A site that mixes exposed hydrophobic side chains with acidic and polar groups poses a chemical problem: a binder has to cover the oily surface without leaving the polar groups stripped of water and short of partners. Here that site lay on a probable inosine/xanthosine triphosphatase from Sulfolobaceae, and the binder was a 67-residue minibinder that faced it with two helices.

Target sequence: MVTIALGSKNPVKISATKEALEILRLNWDLIATDIDSGVDKQPFCDQTYVGARNRALNAIKATNADIGLGIEGGVCNVYGKFIANAVVYVITKEGVENFAISSSFTLPSSIVSLILQGKELGEASDIIFKTINSKTKEGAVGLLTNNIIDRKTLYVQPIILALYPIYNTIINNTLF

Starting binder sequence: NEIEELIALAEKRIEILEREREKAREDRRAGKGDPKAIARKLDYFYYILKMFRQALRSFRAELAAQQ

Co-folded model of the target and the binder:
């Protein structure tokens, strides 16, 4: 039985990982473990990638699983606009590594203003939408899209994309 | 206007972050605190200042284009 360790106990990340595995028809055993990202709670730009990689590496080490998976959300300024997205990082015991980035979306100026004042994205979103703990629920993406795209949905595609070197029978370990 | 407000906020935030970075550098030179924690903090300041300085340049270009 293949084991995959997720470097988070966030229920949204767990649910997205389970859904991605169901879509792929992979009967892997999921282990969720609480891992420090090694970066700030509000990662910016390259720190988001570093956090995702740290979570994957330390999840595989902590559990001795076959595969480590890390998911980290962050903010960056790209093409003159503040955007949010997530990075998904994968590593195997054999040393195969890959990553993918979720859909990115712009942040409204009201949220950008709060980020410039030192707020995290979740805090800024909660202030603007008068909600609590959106970080573990719909997230900024859900609040901005009237929950048509939520955080779970945002993570599913990049998980599938990050895993392809393992499950694609043409590409897998004989070609890396 | 809105872009002028964003410029002012970015300028203020960059100034605060630069002061915090200089304090961390001073602590490192003085041997105060945990060197690994200071190194991680200085790495954080590098990335966040780079991003906010880029954002400030973009806001200023947008303001100039409004003329």
């Amino acid at each position: 039985m293949v084991t995959i360790a997720l470097g988070s106990k966030n229920p949204v990340k767990i649910s997205a990982t389970k859904e991605a595995l169901e879509i792929l028809r992979l009967n892997w055993d999921l282990i969720a473990t609480d891992i420090d990202s090694g970066v700030d709670k509000q990662p910016f730009c390259d720190q988001t990638y570093v956090g995702a990689r740290n979570r994957a590496l330390n999840a595989i080490k902590a559990t001795n699983a076959d595969i480590g998976l890390g998911i980290e959300g962050g903010v960056c300024n790209v093409y003159g606009k503040f955007i949010a997205n997530a990075v998904v990082y994968v590593i195997t015991k054999e040393g195969v590594e890959n990553f993918a980035i979720s859909s990115s979306f712009t942040l409204p100026s009201s949220i950008v203003s709060l980020i410039l004042q030192g707020k995290e994205l979740g805090e800024a979103s909660d202030i603007i939408f008068k909600t609590i703990n959106s970080k573990t629920k719909e997230g900024a993406v859900g609040l901005l899209t009237n929950n048509i795209i939520d955080r779970k949905t945002l993570y599913v595609q990049p998980i599938i994309l990050a895993l392809y070197p393992i499950y694609n029978t043409i590409i897998n370990n004989t070609l890396f | 206007n809105e872009i002028e407000e964003l410029i002012a906020l970015a300028e203020k935030r960059i100034e605060i972050l630069e002061r915090e970075r200089e304090k961390a550098r001073e602590d490192r030179r003085a041997g105060k605190g945990d060197p690994k924690a200071i190194a991680r903090k200085l790495d954080y300041f590098y990335y966040i200042l780079k991003m906010f300085r880029q954002a400030l340049r973009s806001f200023r270009a947008e303001l100039a284009a409004q003329q």

All structures and binding outcomes were computed, and none was measured. Each variant was built on the best design so far and compared with it.

## Variant 1: Leu9→Phe

Leu9, in the binder's first helix, rested against target Ser113, Leu116 and Gln117. Under the Leu9→Phe variant, interaction with the target was predicted to be disfavoured. No reliable bound arrangement emerged, so it is only an inference that the rigid ring fitted this spot less well. Leucine stayed.

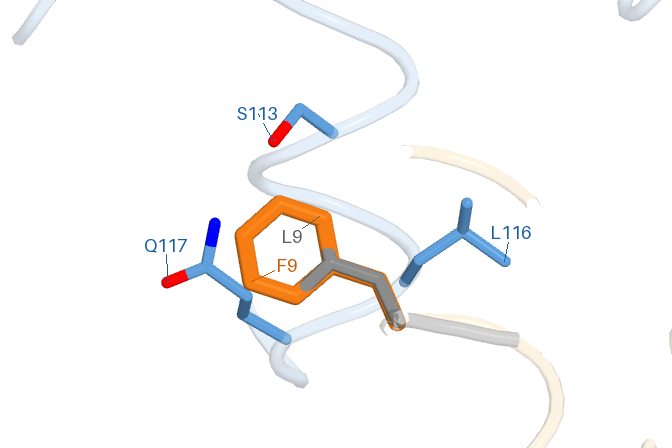
Leu9→Phe beside target Ser113, Leu116 and Gln117, with the old side chain gray, the new one orange and target residues blue. Throughout, dashed lines are the polar contacts of just the one model drawn; the description keeps to bonds found in a majority of the models.

## Variant 2: Arg40→Thr, Phe52→Trp and Gln54→Leu

In the binder's second helix, Arg40 formed a salt bridge with target Asp36 and hydrogen bonds to the backbone of Gly38 and Val39. Binder Phe52 lay against target Phe44, Phe82 and Leu116, while Gln54 grazed target Asn77.

Together, Arg40→Thr, Phe52→Trp and Gln54→Leu strongly disfavoured complex formation in the prediction, and all were dropped. The binder could not be placed with confidence. Crowding by tryptophan is one possible cause, but no replacement could be singled out.

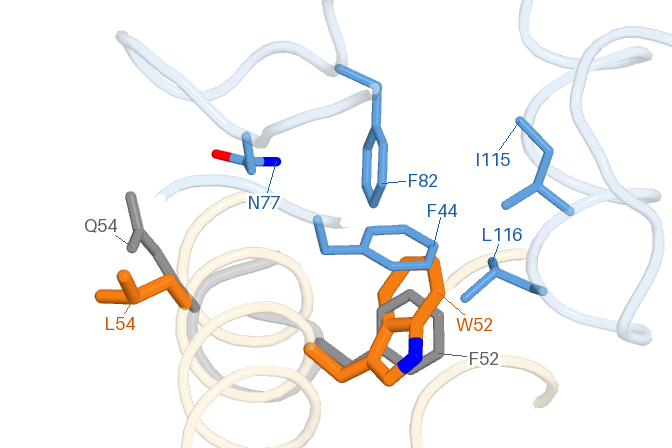
Phe52→Trp and Gln54→Leu with target Phe44, Asn77, Phe82, Ile115 and Leu116.

## Variant 3: Glu5→Val

Glu5, in the binder's first helix, had no lasting contact with the target. Put simply, Glu5→Val was expected to leave the binder sticking about as tightly as before. Valine found no steady partner either, which probably explains why removing the charge mattered so little. Glu5 was retained.

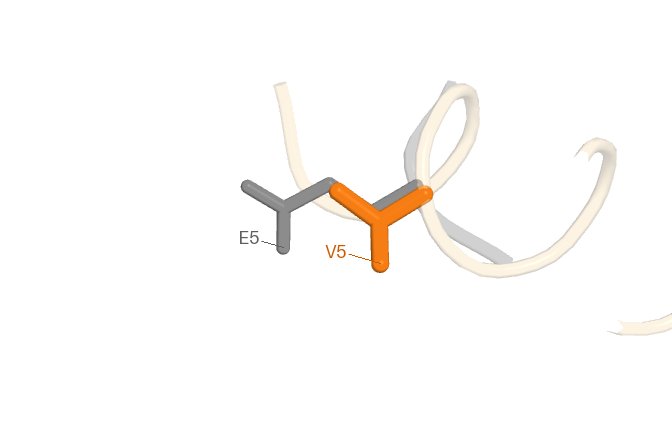
Glu5→Val, with no target residue near enough to be drawn.

## Variant 4: Arg13→Lys and Ser58→Phe

Binder Arg13, in the first helix, touched target Leu116, and Ser58, in the second, touched target Gly80. Predicted binding after Arg13→Lys and Ser58→Phe was weaker, so neither was kept.

Lys13 only brushed target Leu116 and Gly118, while Phe58 met target Tyr79 and Gly80. Elsewhere, binder Tyr44, Tyr47 and Phe59 lost contact with target Asp40, Asp46 and Leu116, respectively. The pair may have shifted the binder, buying a local contact at a wider cost.

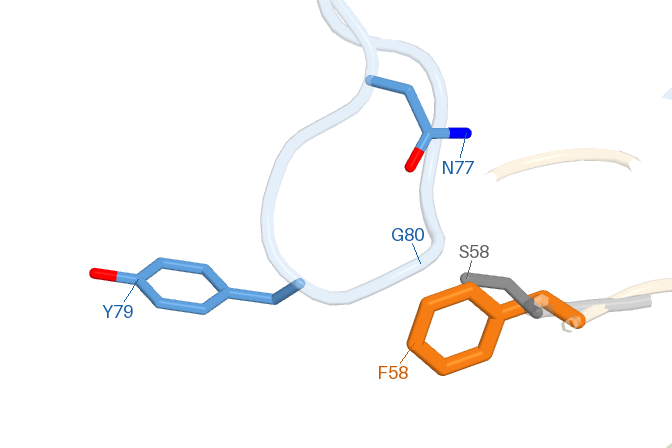
Ser58→Phe near target Asn77, Tyr79 and Gly80.

## Variant 5: Leu6→Phe

Leu6, in the binder's first helix, leaned on target Ser113. The Leu6→Phe replacement boosted computed affinity for the target and was carried forward.

The ring spread across target Ser109, Val112, Ser113 and Leu116, and its broader cover of this helix plausibly supplied the gain. Binder Arg13 also reached target Gly118, and binder Phe52 exchanged target Phe44 for Ile115.

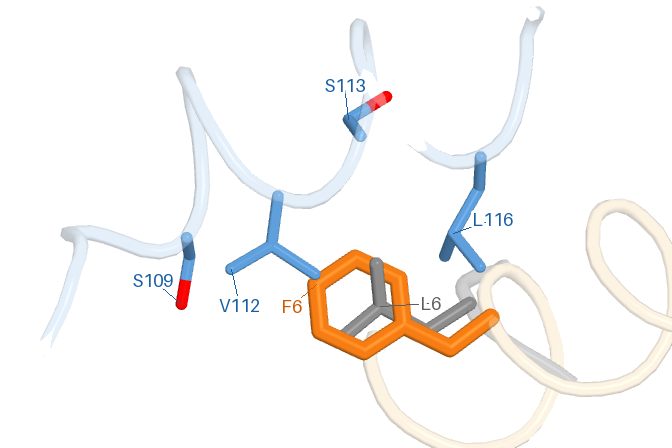
Leu6→Phe against target Ser109, Val112, Ser113 and Leu116.

## Variant 6: Phe6→Asn, Arg13→Gln and Ile48→Ala

Binder Phe6 covered that same target helix, while Arg13 touched target Leu116 and Gly118 and hydrogen-bonded to the backbone of Leu116 and Gln117. Ile48, in the binder's second helix, met target Phe44. Relative to the best design so far, modelled binding improved with Phe6→Asn, Arg13→Gln and Ile48→Ala, and all three were adopted.

Asn6 and Gln13 touched only target Leu116, and binder Glu2 lost its hydrogen bond to target Ser109. Such losses do not explain an improvement. However, Ala48 still touched target Phe44, and binder Phe52 regained it. A smaller residue at 48 may have let those rings settle together, though this replacement was not tested alone.

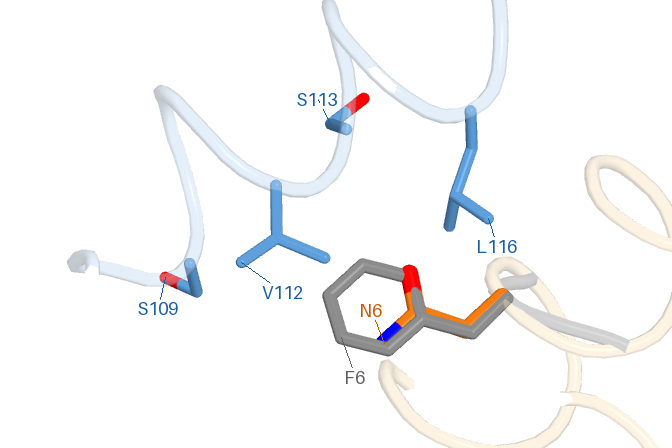
Phe6→Asn with target Ser109, Val112, Ser113 and Leu116.

## Variant 7: Ala30→Gly and Tyr44→His

Binder Ala30, in the first helix, made no persistent target contact, whereas Tyr44, in the second, lay against target Asp40 and Phe44. With Ala30→Gly and Tyr44→His, interaction was predicted to be heavily disfavoured, and the pair was discarded.

There was no dependable model of the new contacts. Glycine tends to destabilize helices and histidine offers less surface than tyrosine, so this variant alone could not assign the blame.

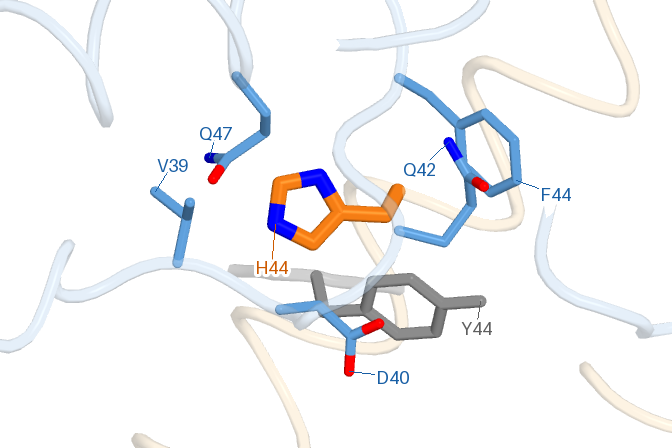
Tyr44→His, laid onto the earlier design's pose, near target Val39, Asp40, Gln42, Phe44 and Gln47.

## Variant 8: Arg40→Trp

Binder Arg40 paired with the charge of target Asp36, touched Gly38 and hydrogen-bonded to the backbone of Val39. Arg40→Trp likely left complex formation about the same, according to the prediction, and arginine remained.

Tryptophan kept only the contact with target Gly38. Binder Tyr44 traded target Asp40 for Lys41, and binder Phe59 lost target Phe82. The salt bridge thus seemed dispensable, perhaps because a broad ring lying on the loop could compensate.

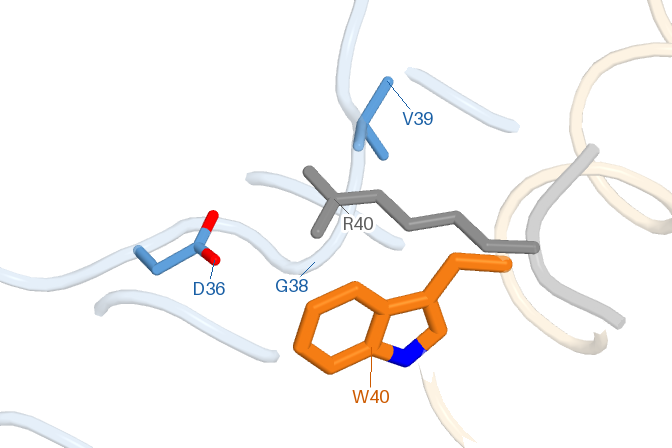
Arg40→Trp beside target Asp36, Gly38 and Val39.

## Variant 9: Glu2→Met, Ala55→Thr and Phe59→Leu

Near the binder's N terminus, Glu2 skimmed target Ser109. In the second helix, Ala55 sat against target Asn77 and Phe82, and Phe59 against target Phe82 and Leu116. Glu2→Met, Ala55→Thr and Phe59→Leu were predicted to make the binder stick far less tightly, and none was kept.

The bound position was uncertain. A branched, polar threonine and the loss of a ring could both have spoiled the fit around target Phe82, but the three effects were inseparable.

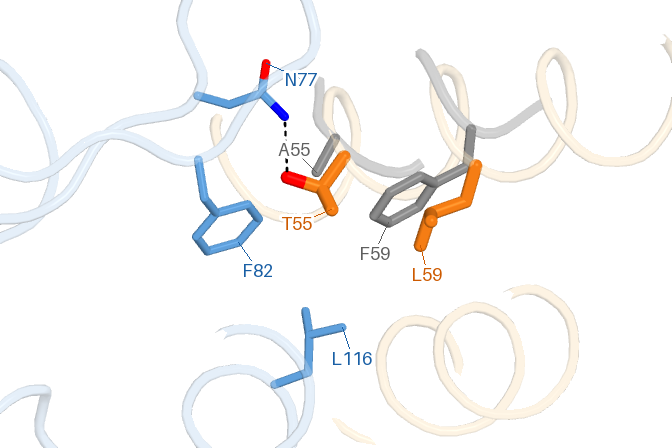
Ala55→Thr and Phe59→Leu with target Asn77, Phe82 and Leu116.

## Variant 10: Met51→Arg

Met51, in the binder's second helix, nestled among target Phe44, Cys45, Cys76, Asn77 and Phe82. Computed binding after Met51→Arg was much weaker, so methionine stayed.

No trustworthy complex was obtained. Methionine is flexible and nonpolar, and arginine probably forced a charge into a largely hydrophobic patch, where shedding its water would be costly.

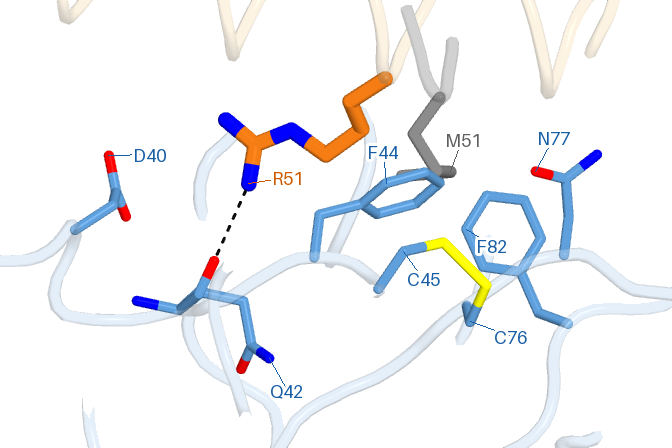
Met51→Arg among target residues including Phe44, Cys45, Cys76, Asn77 and Phe82.

## Variant 11: Tyr44→His

Binder Tyr44, still against target Asp40 and Phe44, was now replaced alone. Tyr44→His raised predicted affinity and entered the best design so far.

Histidine preserved both contacts and added a hydrogen bond to target Gln47, suggesting that a compact polar ring suited this mixed surface. Variant 7 differed from this one only by Ala30→Gly, which implicates glycine in that loss, possibly through a less stable helix. A useful replacement can be masked by its companion.

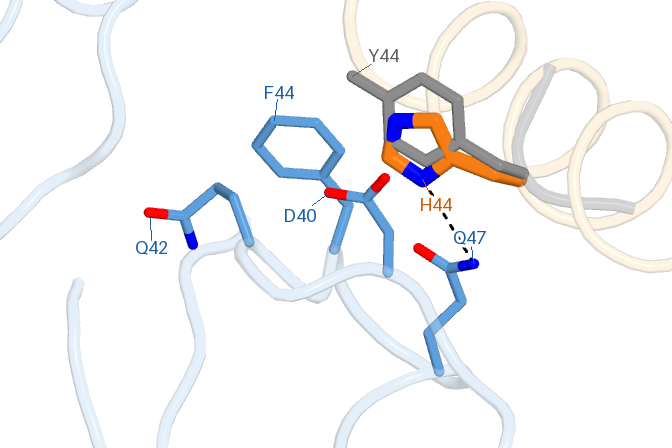
Tyr44→His with target Asp40, Gln42, Phe44 and Gln47.

## Variant 12: Phe59→Trp

Phe59, late in the binder's second helix, contacted target Phe82 and Leu116. Against the best design so far, modelled binding deteriorated with Phe59→Trp, and phenylalanine was retained.

Tryptophan reached the same partners, but binder Gln54 lost a hydrogen bond to the backbone of target Asn77. The larger ring may have nudged the helix away without finding anything new to cover.

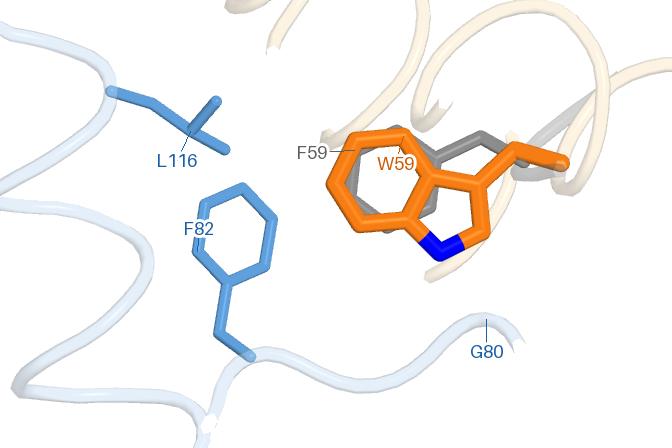
Phe59→Trp near target Gly80, Phe82 and Leu116.

## Variant 13: Gln13→Arg

Binder Gln13 touched target Leu116, and Gln13→Arg restored the starting residue. Under this variant, interaction was predicted to be favoured, and arginine was carried forward.

Arg13 hydrogen-bonded to the backbone of target Leu116 and Gln117 and lay against Leu116 and Gly118, although binder Ala55 lost target Asn77. Arginine's reach probably suited the exposed carbonyls at the end of the target helix. Variant 6 may therefore have improved despite its glutamine.

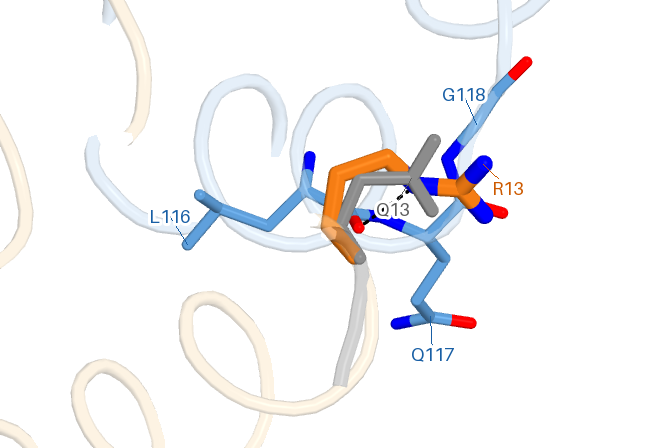
Gln13→Arg beside target Leu116, Gln117 and Gly118.

## Variant 14: Ala48→Lys

The methyl group of binder Ala48 met target Phe44. In the calculation, Ala48→Lys disfavoured complex formation, so alanine stayed.

Lysine kept that contact and formed a salt bridge with target Asp40, but its neighbours rearranged. Binder His44 gained target Gly38 and Val39 while losing Phe44, and binder Arg40 and Tyr47 lost target Val39 and Asp46, respectively. Binder Ala55 regained target Asn77. Accommodating the long side chain apparently cost more than the charge pair returned.

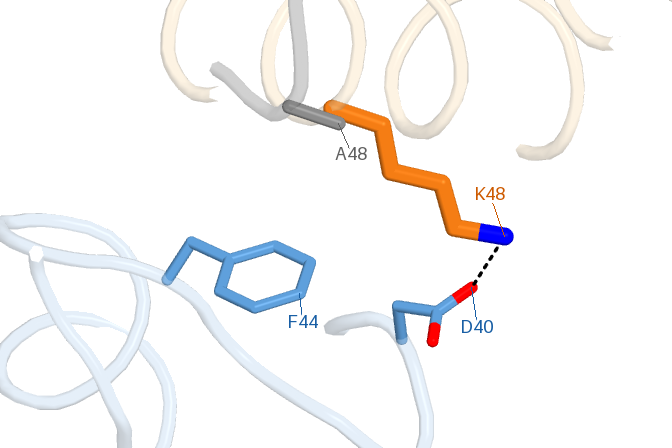
Ala48→Lys with target Asp40 and Phe44.

## Variant 15: Tyr47→His

Tyr47, in the binder's second helix, rested on target Asp46 and Gln47. Put simply, the binder was expected to stick about as well after Tyr47→His, and the replacement was not adopted. Histidine touched only target Gln47, implying that the tyrosine's contact with target Asp46 contributed little.

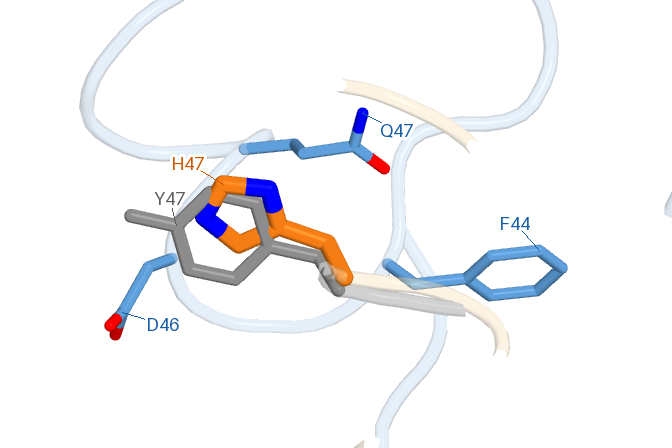
Tyr47→His near target Phe44, Asp46 and Gln47.

## Variant 16: Asn6→Phe and Tyr47→Glu

Binder Asn6 touched only target Leu116, and Tyr47 still lay on target Asp46 and Gln47. Predicted binding after Asn6→Phe and Tyr47→Glu was stronger, and both were kept.

Phe6 again covered target Ser109, Val112, Ser113 and Leu116. Glu47 ran along target Phe44, Cys45, Asp46 and Gln47 and hydrogen-bonded to the backbone of Asp46, despite that residue's nearby negative charge. Phenylalanine had helped in variant 5 and may have done so again. Whether glutamate helped or was merely tolerated remained unresolved.

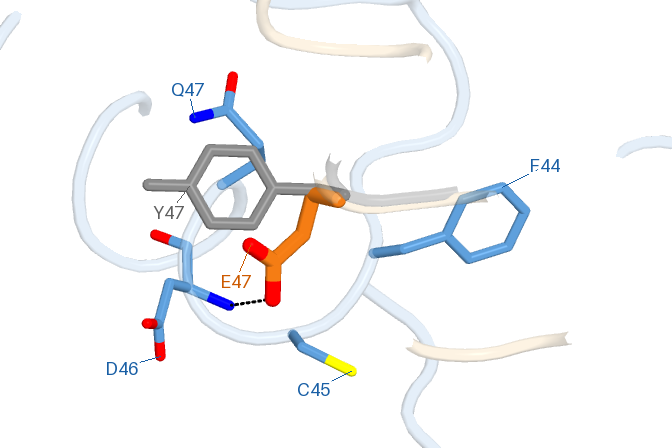
Tyr47→Glu alongside target Phe44, Cys45, Asp46 and Gln47.

## What the target wants from a binder

Variant 16 was the best design overall, with a confidently modelled interface and far better predicted binding than the start. Its net replacements were Leu6→Phe, Tyr44→His, Tyr47→Glu and Ile48→Ala.

Final binder sequence: NEIEEFIALAEKRIEILEREREKAREDRRAGKGDPKAIARKLDHFYEALKMFRQALRSFRAELAAQQ

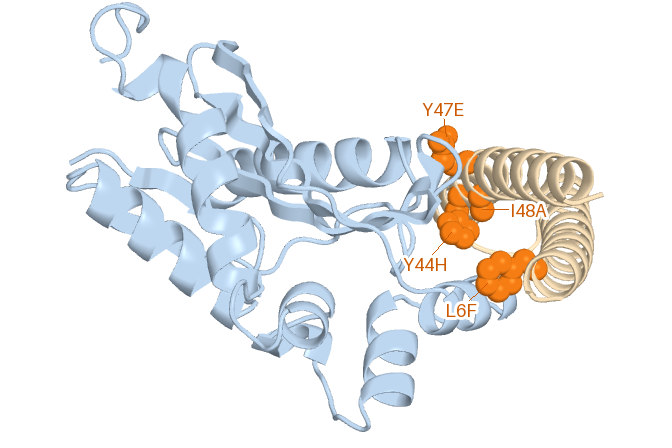
The whole final complex, with the target pale blue, the binder pale orange and side chains that differ from the start as orange spheres.

The predictions favoured a hydrophobic centre, with binder Met51 and Phe52 against target Phe44 and Phe82, flanked by small alanines at 48 and 55. Binder Phe6, Leu9 and Phe59 joined Phe52 around target Leu116.

At the polar rim, they favoured histidine at binder position 44 and arginine at 13, although the hydrogen bonds that accompanied those gains were not evident in the final complex. Binder position 47 accepted a polar ring or, alongside Phe6, a glutamate that reached the target backbone. Binder Glu2 hydrogen-bonded to target Ser109, and Arg40 paired with target Asp36, though tryptophan at 40 had served about equally.

The predictions argued against arginine at binder position 51, lysine at 48, bulkier aromatic side chains at 9 and 59, and probably glycine within the first helix. Overall, they favoured side chains that fitted without displacing their neighbours' contacts.